The starting design was a 71-residue minibinder whose two helices lay across several strands and the adjoining loops of its target, a Holliday junction-specific endonuclease from Eubacteriales. All structures and binding outcomes described here were computed, not measured.

Target sequence: MKNVGKRFEENFKKSISDEYLLYRLKDSPQAFTQSNLTFFTHKNPCDYFLFDGKRGIFYCLELKTTKDKYMTFEKIELDDTQPRKIIHKHQILSLQEYSIYKNVYPCFVFNFRSEDIGIERTYMQYIGDFMKMYHGLNKSSFNEIDLMSYHAIKIKGNKKRVNYYWNLTEFFETNDFNKEK

Starting binder sequence: MEELEKRMELVEEFKELLEAFKKFRDKVVSRGEANPSTVKALDQAYNFLKALYNEAQRELEEYKEELRERQ

Folding the sequences together gives this model.
């Protein structure tokens, strides 16, 4: 029995043509401090690396899915535990950190499910545009209207029997993420 | 003990990623679809992945050295 989040990831992976390399990253090890030394621990920046071989573009992707009409995010400046937030501050910070590399394009992929009518709406948003939305909102959540106002780009898709399919080749060919940096 | 295994797994993960990326690059080049700027971008991505691998490897060795000094 598969959970809904794993189904979205599997359908997203199946939508990738062999013109791309999609690689799933594992969990990062913990930081470790001993005596006067702090061990610097490399943290994986995202869920997936996606390489576009046709255009030579490298993406770091963090995938999020919900059955609600909104997604919640943690505030970076708050130290306290922030319960019930889907987008964690370490994920935001990791994507921001890797945006400094010239050929690396960190993005969120947001999937909104309306399972009662069999529709899934999916958007890709560059981390820079996410941060503009983060600072422009007076709340710790966003909906699809907010995403469209902050330059998220909808990925066209169709349902085939019980699974959703995304036309990712067309999406990447028609959108120029090189200009977003 | 468990932390050591996780750090070793991270190094292996990046090694596997580098190998997968190299195969991917070779496939793209063999198809004749890559112009020089695309090949350059793929090489820059490889160098980035190699830097991640080297960092993980350095952190693993530093962790091992600290464990030996504390026994």
């Amino acid at each position: 029995m598969k959970n809904v989040g794993k189904r979205f990831e599997e359908n997203f992976k199946k939508s990738i043509s062999d013109e791309y390399l999609l690689y799933r990253l594992k969990d990062s090890p913990q930081a470790f401090t001993q005596s006067n030394l702090t061990f610097f621990t490399h943290k994986n920046p995202c869920d997936y690396f996606l390489f576009d071989g046709k255009r030579g573009i490298f993406y770091c992707l963090e995938l999020k899915t919900t059955k609600d009409k909104y997604m919640t995010f943690e505030k970076i400046e708050l130290d306290d535990t922030q319960p019930r937030k889907i987008i964690h501050k370490h994920q935001i910070l990791s994507l921001q950190e890797y945006s400094i590399y010239k050929n690396v394009y960190p993005c969120f992929v947001f999937n909104f499910r309306s399972e009662d009518i069999g529709i899934e709406r999916t958007y890709m948003q560059y981390i820079g545009d996410f941060m503009k939305m983060y600072h422009g909102l007076n709340k710790s959540s966003f909906n699809e209207i907010d995403l469209m106002s902050y330059h998220a780009i909808k990925i066209k898709g169709n349902k085939k029997r019980v699974n959703y399919y995304w036309n990712l080749t067309e999406f990447f060919e028609t959108n120029d993420f090189n200009k977003e940096k | 003990m468990e932390e050591l295994e996780k750090r070793m797994e991270l190094v292996e993960e990046f090694k596997e990623l580098l190998e997968a990326f190299k195969k991917f690059r070779d496939k793209v080049v063999s198809r004749g679809e890559a112009n020089p700027s695309t090949v350059k971008a793929l090489d820059q991505a490889y160098n980035f992945l190699k830097a991640l691998y080297n960092e993980a490897q350095r952190e693993l060795e530093e962790y091992k050295e600290e464990l030996r000094e504390r026994q």

On the binder's first helix, L17, F21 and F24 covered a hydrophobic patch formed by target L21, Y23, F49 and F51. On the second, A45, F48, L49 and L52 extended this coverage toward target F58 and Y98.

## Trial 1: A45->H

A45->H was predicted to enhance affinity greatly over the starting design. Alanine had touched only target F51. Histidine also reached target F58 and N103 and hydrogen-bonded to the backbone of G56. Its compact, polar ring probably suited this border between hydrophobic strands and loops. The variant became the parent sequence, the best design so far and the basis for further mutation.

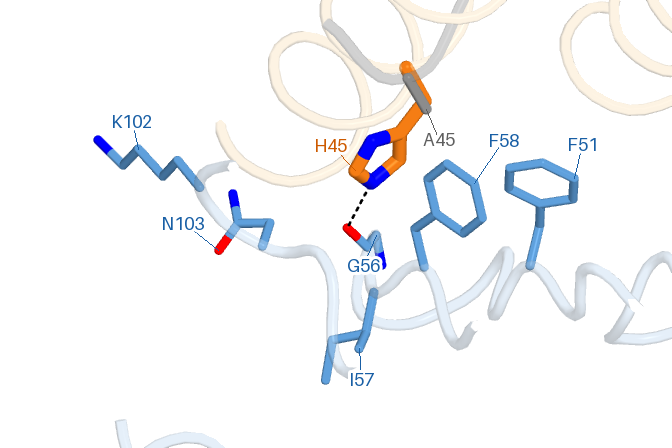
A45->H near target F51, G56, F58 and N103, with the old side chain gray, the new one orange and target residues blue. In every panel, a dashed line is a polar contact in that particular model; a bond that most other predictions lack is treated as absent in the text.

## Trial 2: F48->Y

Modelled binding for the F48->Y variant seemed weaker than for the parent sequence. Both rings rested against target F58, Y98 and Y101, and tyrosine added a hydrogen bond to Y98. However, binder H45 lost its bond to target G56, suggesting that accommodating the hydroxyl disturbed its neighbor. F48 was retained.

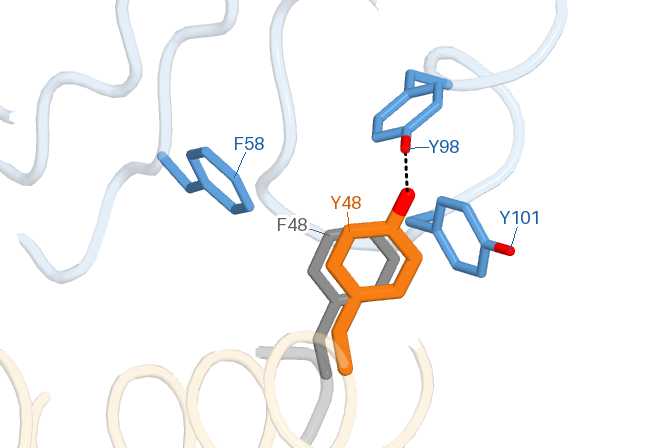
F48->Y beside target F58, Y98 and Y101.

## Trial 3: E59->N

Variant E59->N behaved in the prediction much like the parent sequence and was not adopted. This second-helix glutamate had touched target F40 and H42, bonding to the latter's backbone. Asparagine made no persistent contact, so those interactions appeared dispensable.

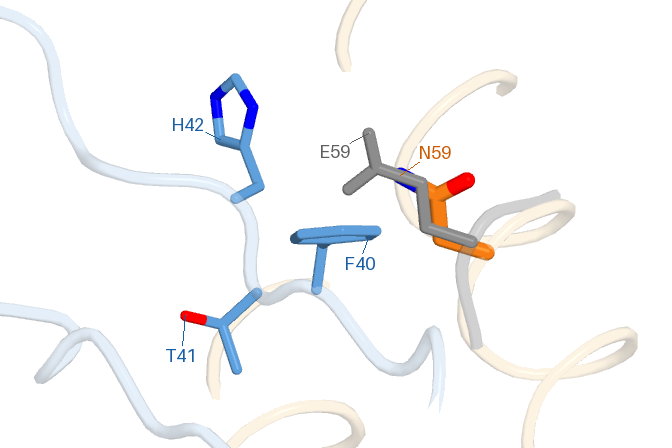
E59->N with target F40, T41 and H42.

## Trial 4: H45->Y

H45->Y was predicted to reduce affinity sharply and was discarded. Tyrosine kept histidine's partners and added hydrogen bonds to the backbones of target F58 and N103, so the contacts did not explain the loss. The longer side chain may have fitted only with strain.

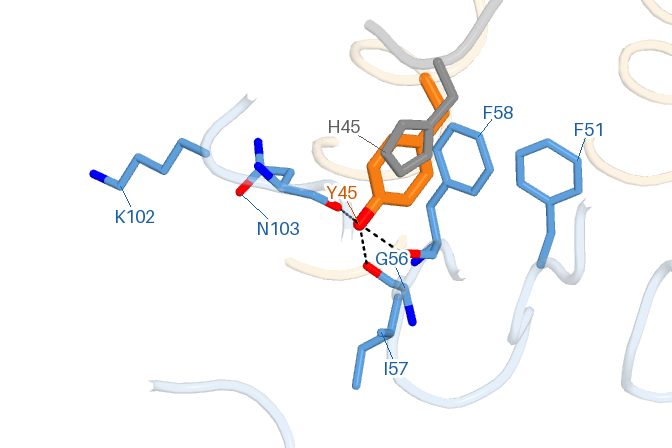
H45->Y among target F51, G56, I57, F58 and N103.

## Trial 5: L42->F

Computed binding strength for L42->F fell below that of the parent sequence. The second-helix leucine had grazed target D52, G53 and G56. Phenylalanine leaned on G53 alone, and binder T38 lost contact with target R55. Leucine stayed.

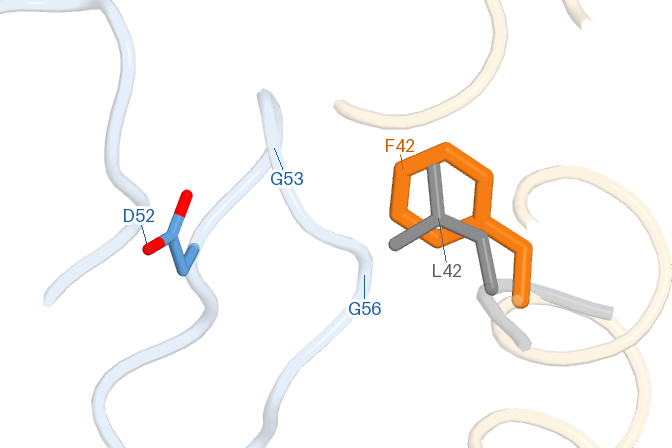
L42->F near target D52, G53 and G56.

## Trial 6: L42->W

Variant L42->W was modelled as a poorer binder than the parent sequence and was dropped. Tryptophan likewise settled against target G53 while binder T38 parted from target R55. Together, the two trials suggested that this glycine-containing turn left little room for an aromatic ring at binder position 42.

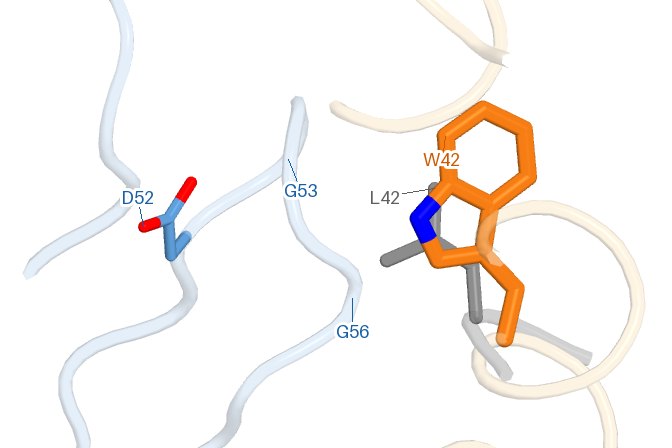
L42->W near target D52, G53 and G56.

## Trial 7: F21->M

F21->M was predicted to preserve affinity, leaving the parent sequence unchanged. Phenylalanine had contacted target L21 and F51, whereas methionine reached only F51. A flexible hydrophobic chain apparently covered enough of the patch.

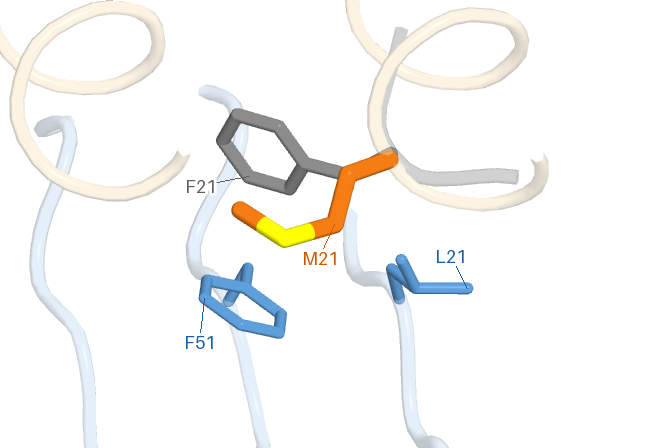
F21->M beside target L21 and F51.

## Trial 8: K6->Y, V28->W and E59->D

With K6->Y, V28->W and E59->D together, predicted binding was stronger than for the parent sequence. Early in the first helix, Y6 kept lysine's contact with target P29, added S28 and hydrogen-bonded to the H42 backbone. At the helix's other end, W28 spread beyond valine's partner, target G53, to E19 and K54. Binder D59 only brushed target H42, and binder R31 lost its salt bridge to target D18.

Broader aromatic coverage of the loops plausibly outweighed these losses, although no single mutation could be credited. All three entered the parent sequence.

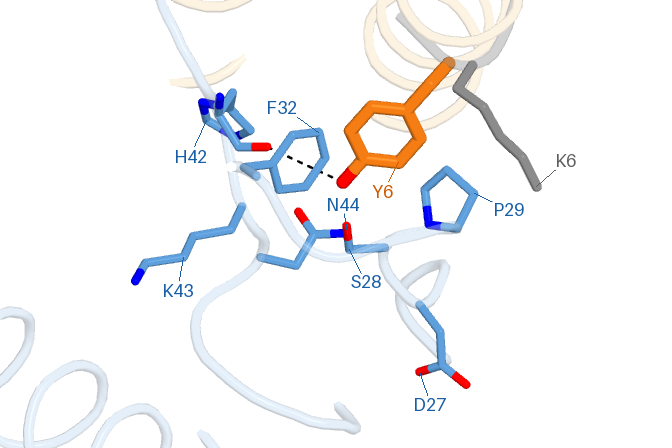
K6->Y near target S28, P29, F32 and H42.

## Trial 9: K27->R

Variant K27->R was computed to bind about as well as the parent sequence and was set aside. Either residue hydrogen-bonded from the first helix to the backbone of target D18, consistent with their similar length and charge.

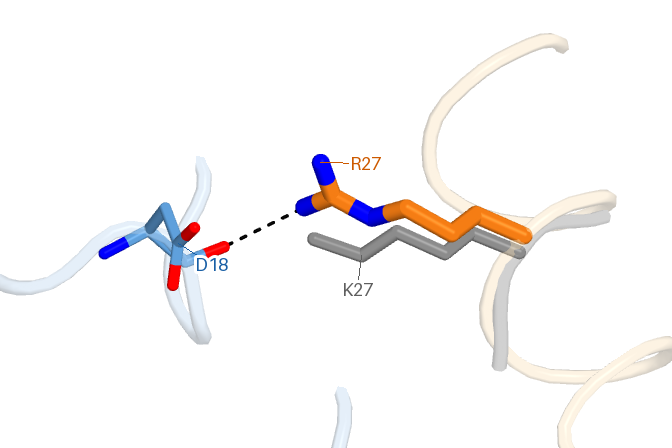
K27->R beside target D18.

## Trial 10: L17->M

L17->M was predicted to reduce affinity, so leucine remained. Both residues lay against target Y23 and F49, leaving no change in partners to explain the result. Branched leucine may have filled this space with less loss of flexibility.

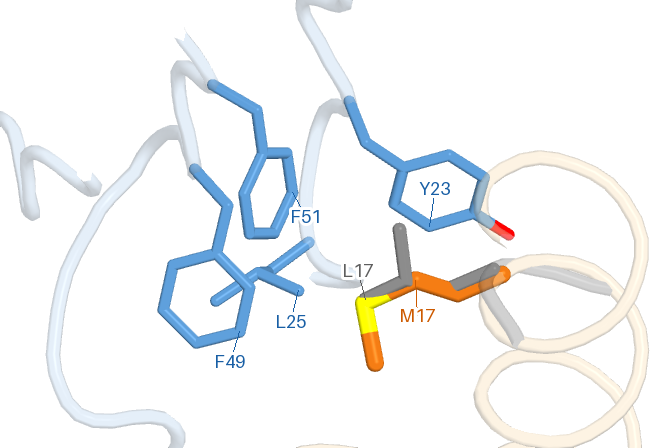
L17->M among target Y23, L25, F49 and F51.

## Trial 11: E13->R, F21->Y and L49->D

Expected binding with E13->R, F21->Y and L49->D was far weaker than for the parent sequence, and the binder sat differently. R13 gave up glutamate's hydrogen bonds with target Y23, K26 and N44 and met P29 instead. Binder Y21 moved from target L21 and F51 to Y23 and F49, while D49 lost leucine's hold on target F49 and F51. Placing a charge against those rings was a likely cause, though it was not tested alone. The set was rejected.

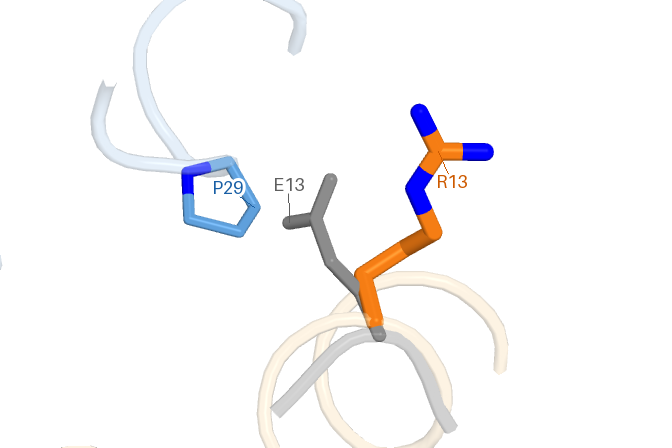
E13->R near target P29, with the old binder superimposed on the new pose.

## Trial 12: F24->L

Variant F24->L behaved as the parent sequence's equal in the model and was not kept. Leucine retained target F51 and G53 but relinquished E19, Y20 and L21. New contacts from binder A20 and L42 may have compensated.

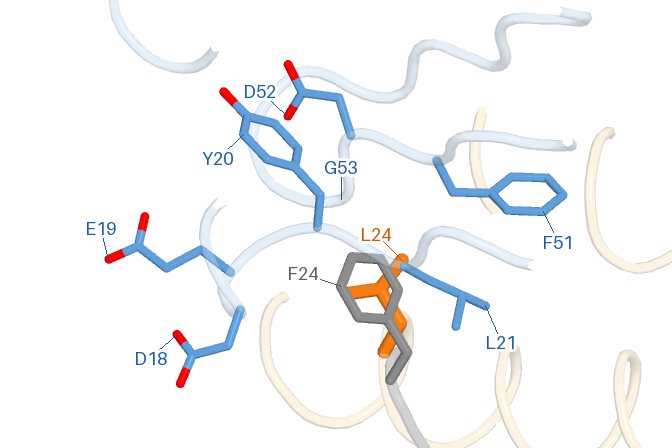
F24->L among target E19, Y20, L21, F51 and G53.

## Trial 13: L17->F, F21->L and L67->W

L17->F, F21->L and L67->W together were predicted to reduce affinity greatly and were discarded. Binder L17 and F21 had occupied the hydrophobic patch, while L67, late in the second helix, had skimmed target L37. The variant could not be placed reliably, so its contacts offered no explanation. Reshaping two central residues at once may have spoiled the fit.

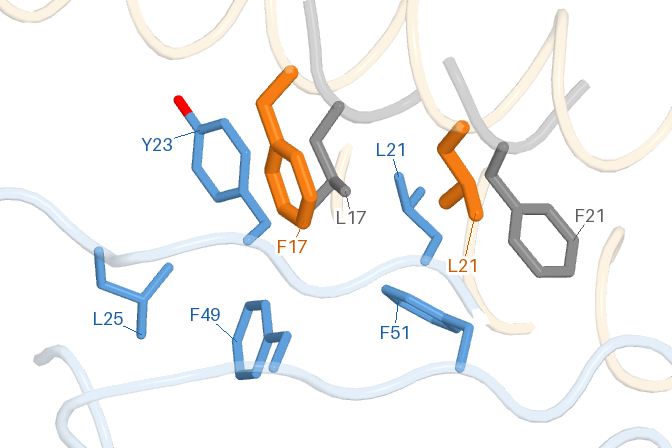
L17->F and F21->L with target L21, Y23, L25, F49 and F51.

## Trial 14: E13->D

Modelled binding for E13->D seemed level with the parent sequence, which was retained. The shorter aspartate kept the backbone hydrogen bond to target Y23 but lost the bonds to N44 and the K26 backbone. A salt bridge with target K26 perhaps made up the difference.

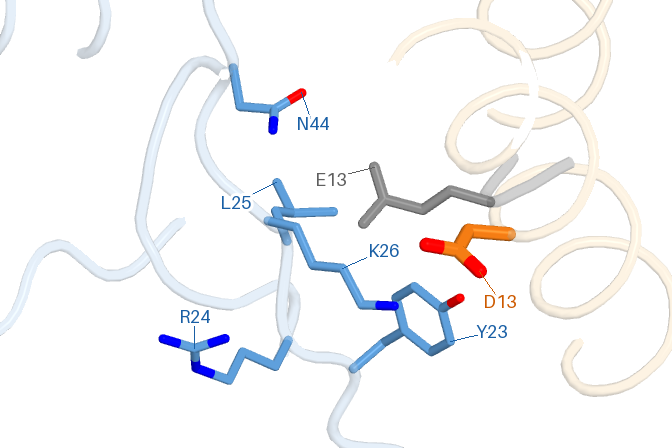
E13->D near target Y23, L25, K26 and N44.

## Trial 15: E13->Q

Variant E13->Q emerged as a better predicted binder than the parent sequence and replaced it. Glutamine preserved the hydrogen bonds with target Y23, N44 and the K26 backbone, and binder Y6 gained one to target S28. The amide has glutamate's reach but is neutral and can donate hydrogen bonds, which probably suited the target backbone better than either acid did.

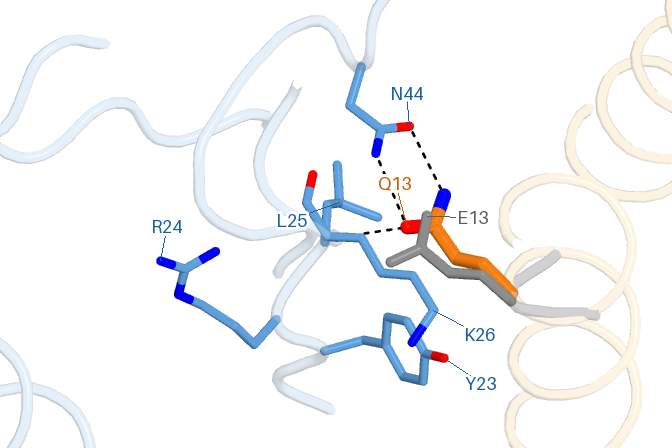
E13->Q near target Y23, L25, K26 and N44.

## Trial 16: Y6->R, E16->D and D59->F

Y6->R, E16->D and D59->F were jointly predicted to lower affinity and were not carried forward. Binder Y6 had engaged target S28, P29, F32 and F40, whereas arginine scarcely reached target H42. In the first helix, D16 kept glutamate's hydrogen bond to target Y23, and in the second, F59 lay against target H42. Losing the tyrosine's packing was a plausible but unisolated cause.

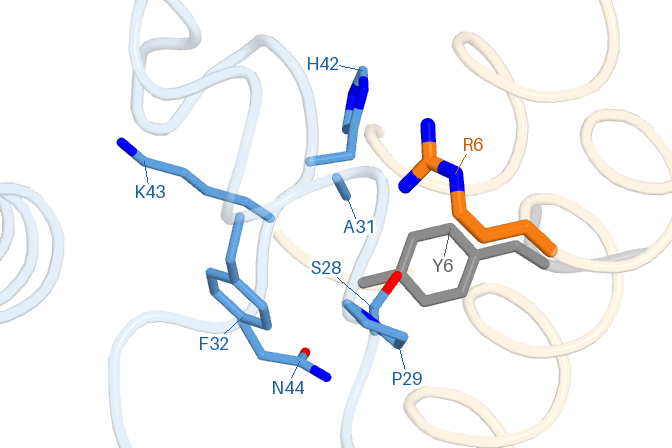
Y6->R with target S28, P29, F32 and H42.

## Trial 17: F24->Y, L67->T and R70->W

Computed binding with F24->Y, L67->T and R70->W roughly matched the parent sequence, which again stood. Y24 kept phenylalanine's packing and added hydrogen bonds to the backbones of target E19, F51 and G53. Near the binder's C-terminus, T67 and W70 met target L37 much as their predecessors had. The new bonds may merely have repaid the cost of displacing water.

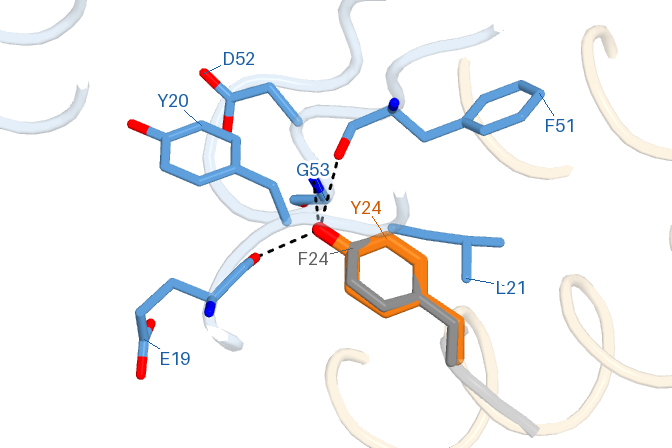
F24->Y among target E19, Y20, L21, F51 and G53.

## Trial 18: F48->M

Variant F48->M was modelled as equivalent to the parent sequence and was not adopted. Methionine kept target F58 and Y101 and exchanged Y98 for V104. Considered alongside F48->Y, this suggested that nonpolar character mattered more here than a ring.

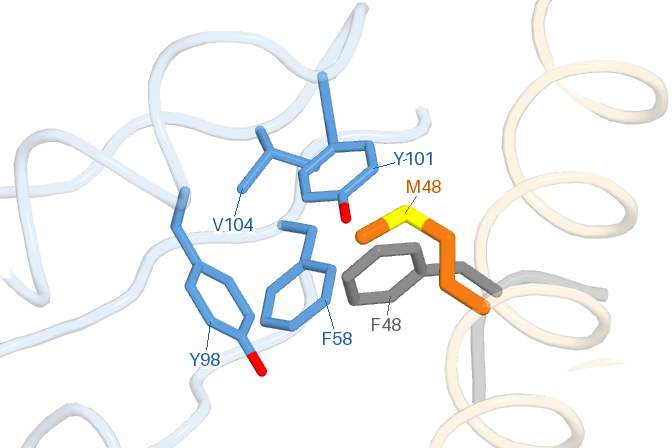
F48->M beside target F58, Y98, Y101 and V104.

## The final design

The best design came from trial 15 and carried K6->Y, E13->Q, V28->W, A45->H and E59->D. It was predicted to bind far better than the starting design, with a confidently modelled interface.

Final binder sequence: MEELEYRMELVEQFKELLEAFKKFRDKWVSRGEANPSTVKALDQHYNFLKALYNEAQRDLEEYKEELRERQ

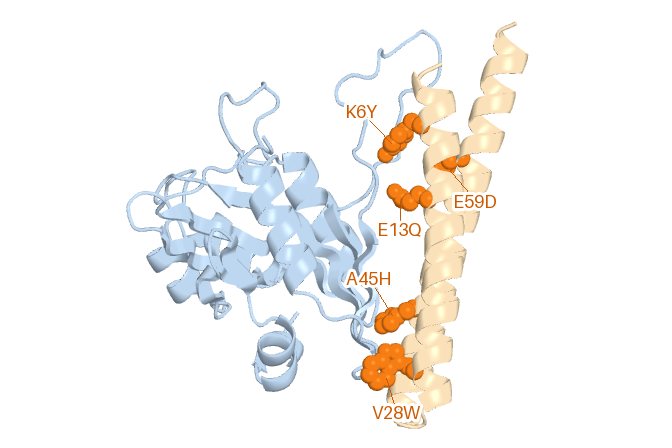
The final complex, with the target pale blue, the binder pale orange and side chains that differ from the start as orange spheres.

The predictions favored a hydrophobic center, with binder L17, F21, F24, F48 and L49 covering target L21, Y23, F49, F51 and F58. Methionine was tolerated at binder positions 21 and 48, and leucine at 24. At the edges, the clearest preferences were histidine at 45 and glutamine at 13, polar residues able to bond to target backbone. Aromatic residues at 6 and 28 were favored as part of a combined change.

The predictions argued against aromatic bulk at binder position 42, tyrosine at 45 or 48, methionine at 17 and, less certainly, a charge at 49. Throughout, they appeared to reward side chains of fitting size and polarity more than additional hydrogen bonds.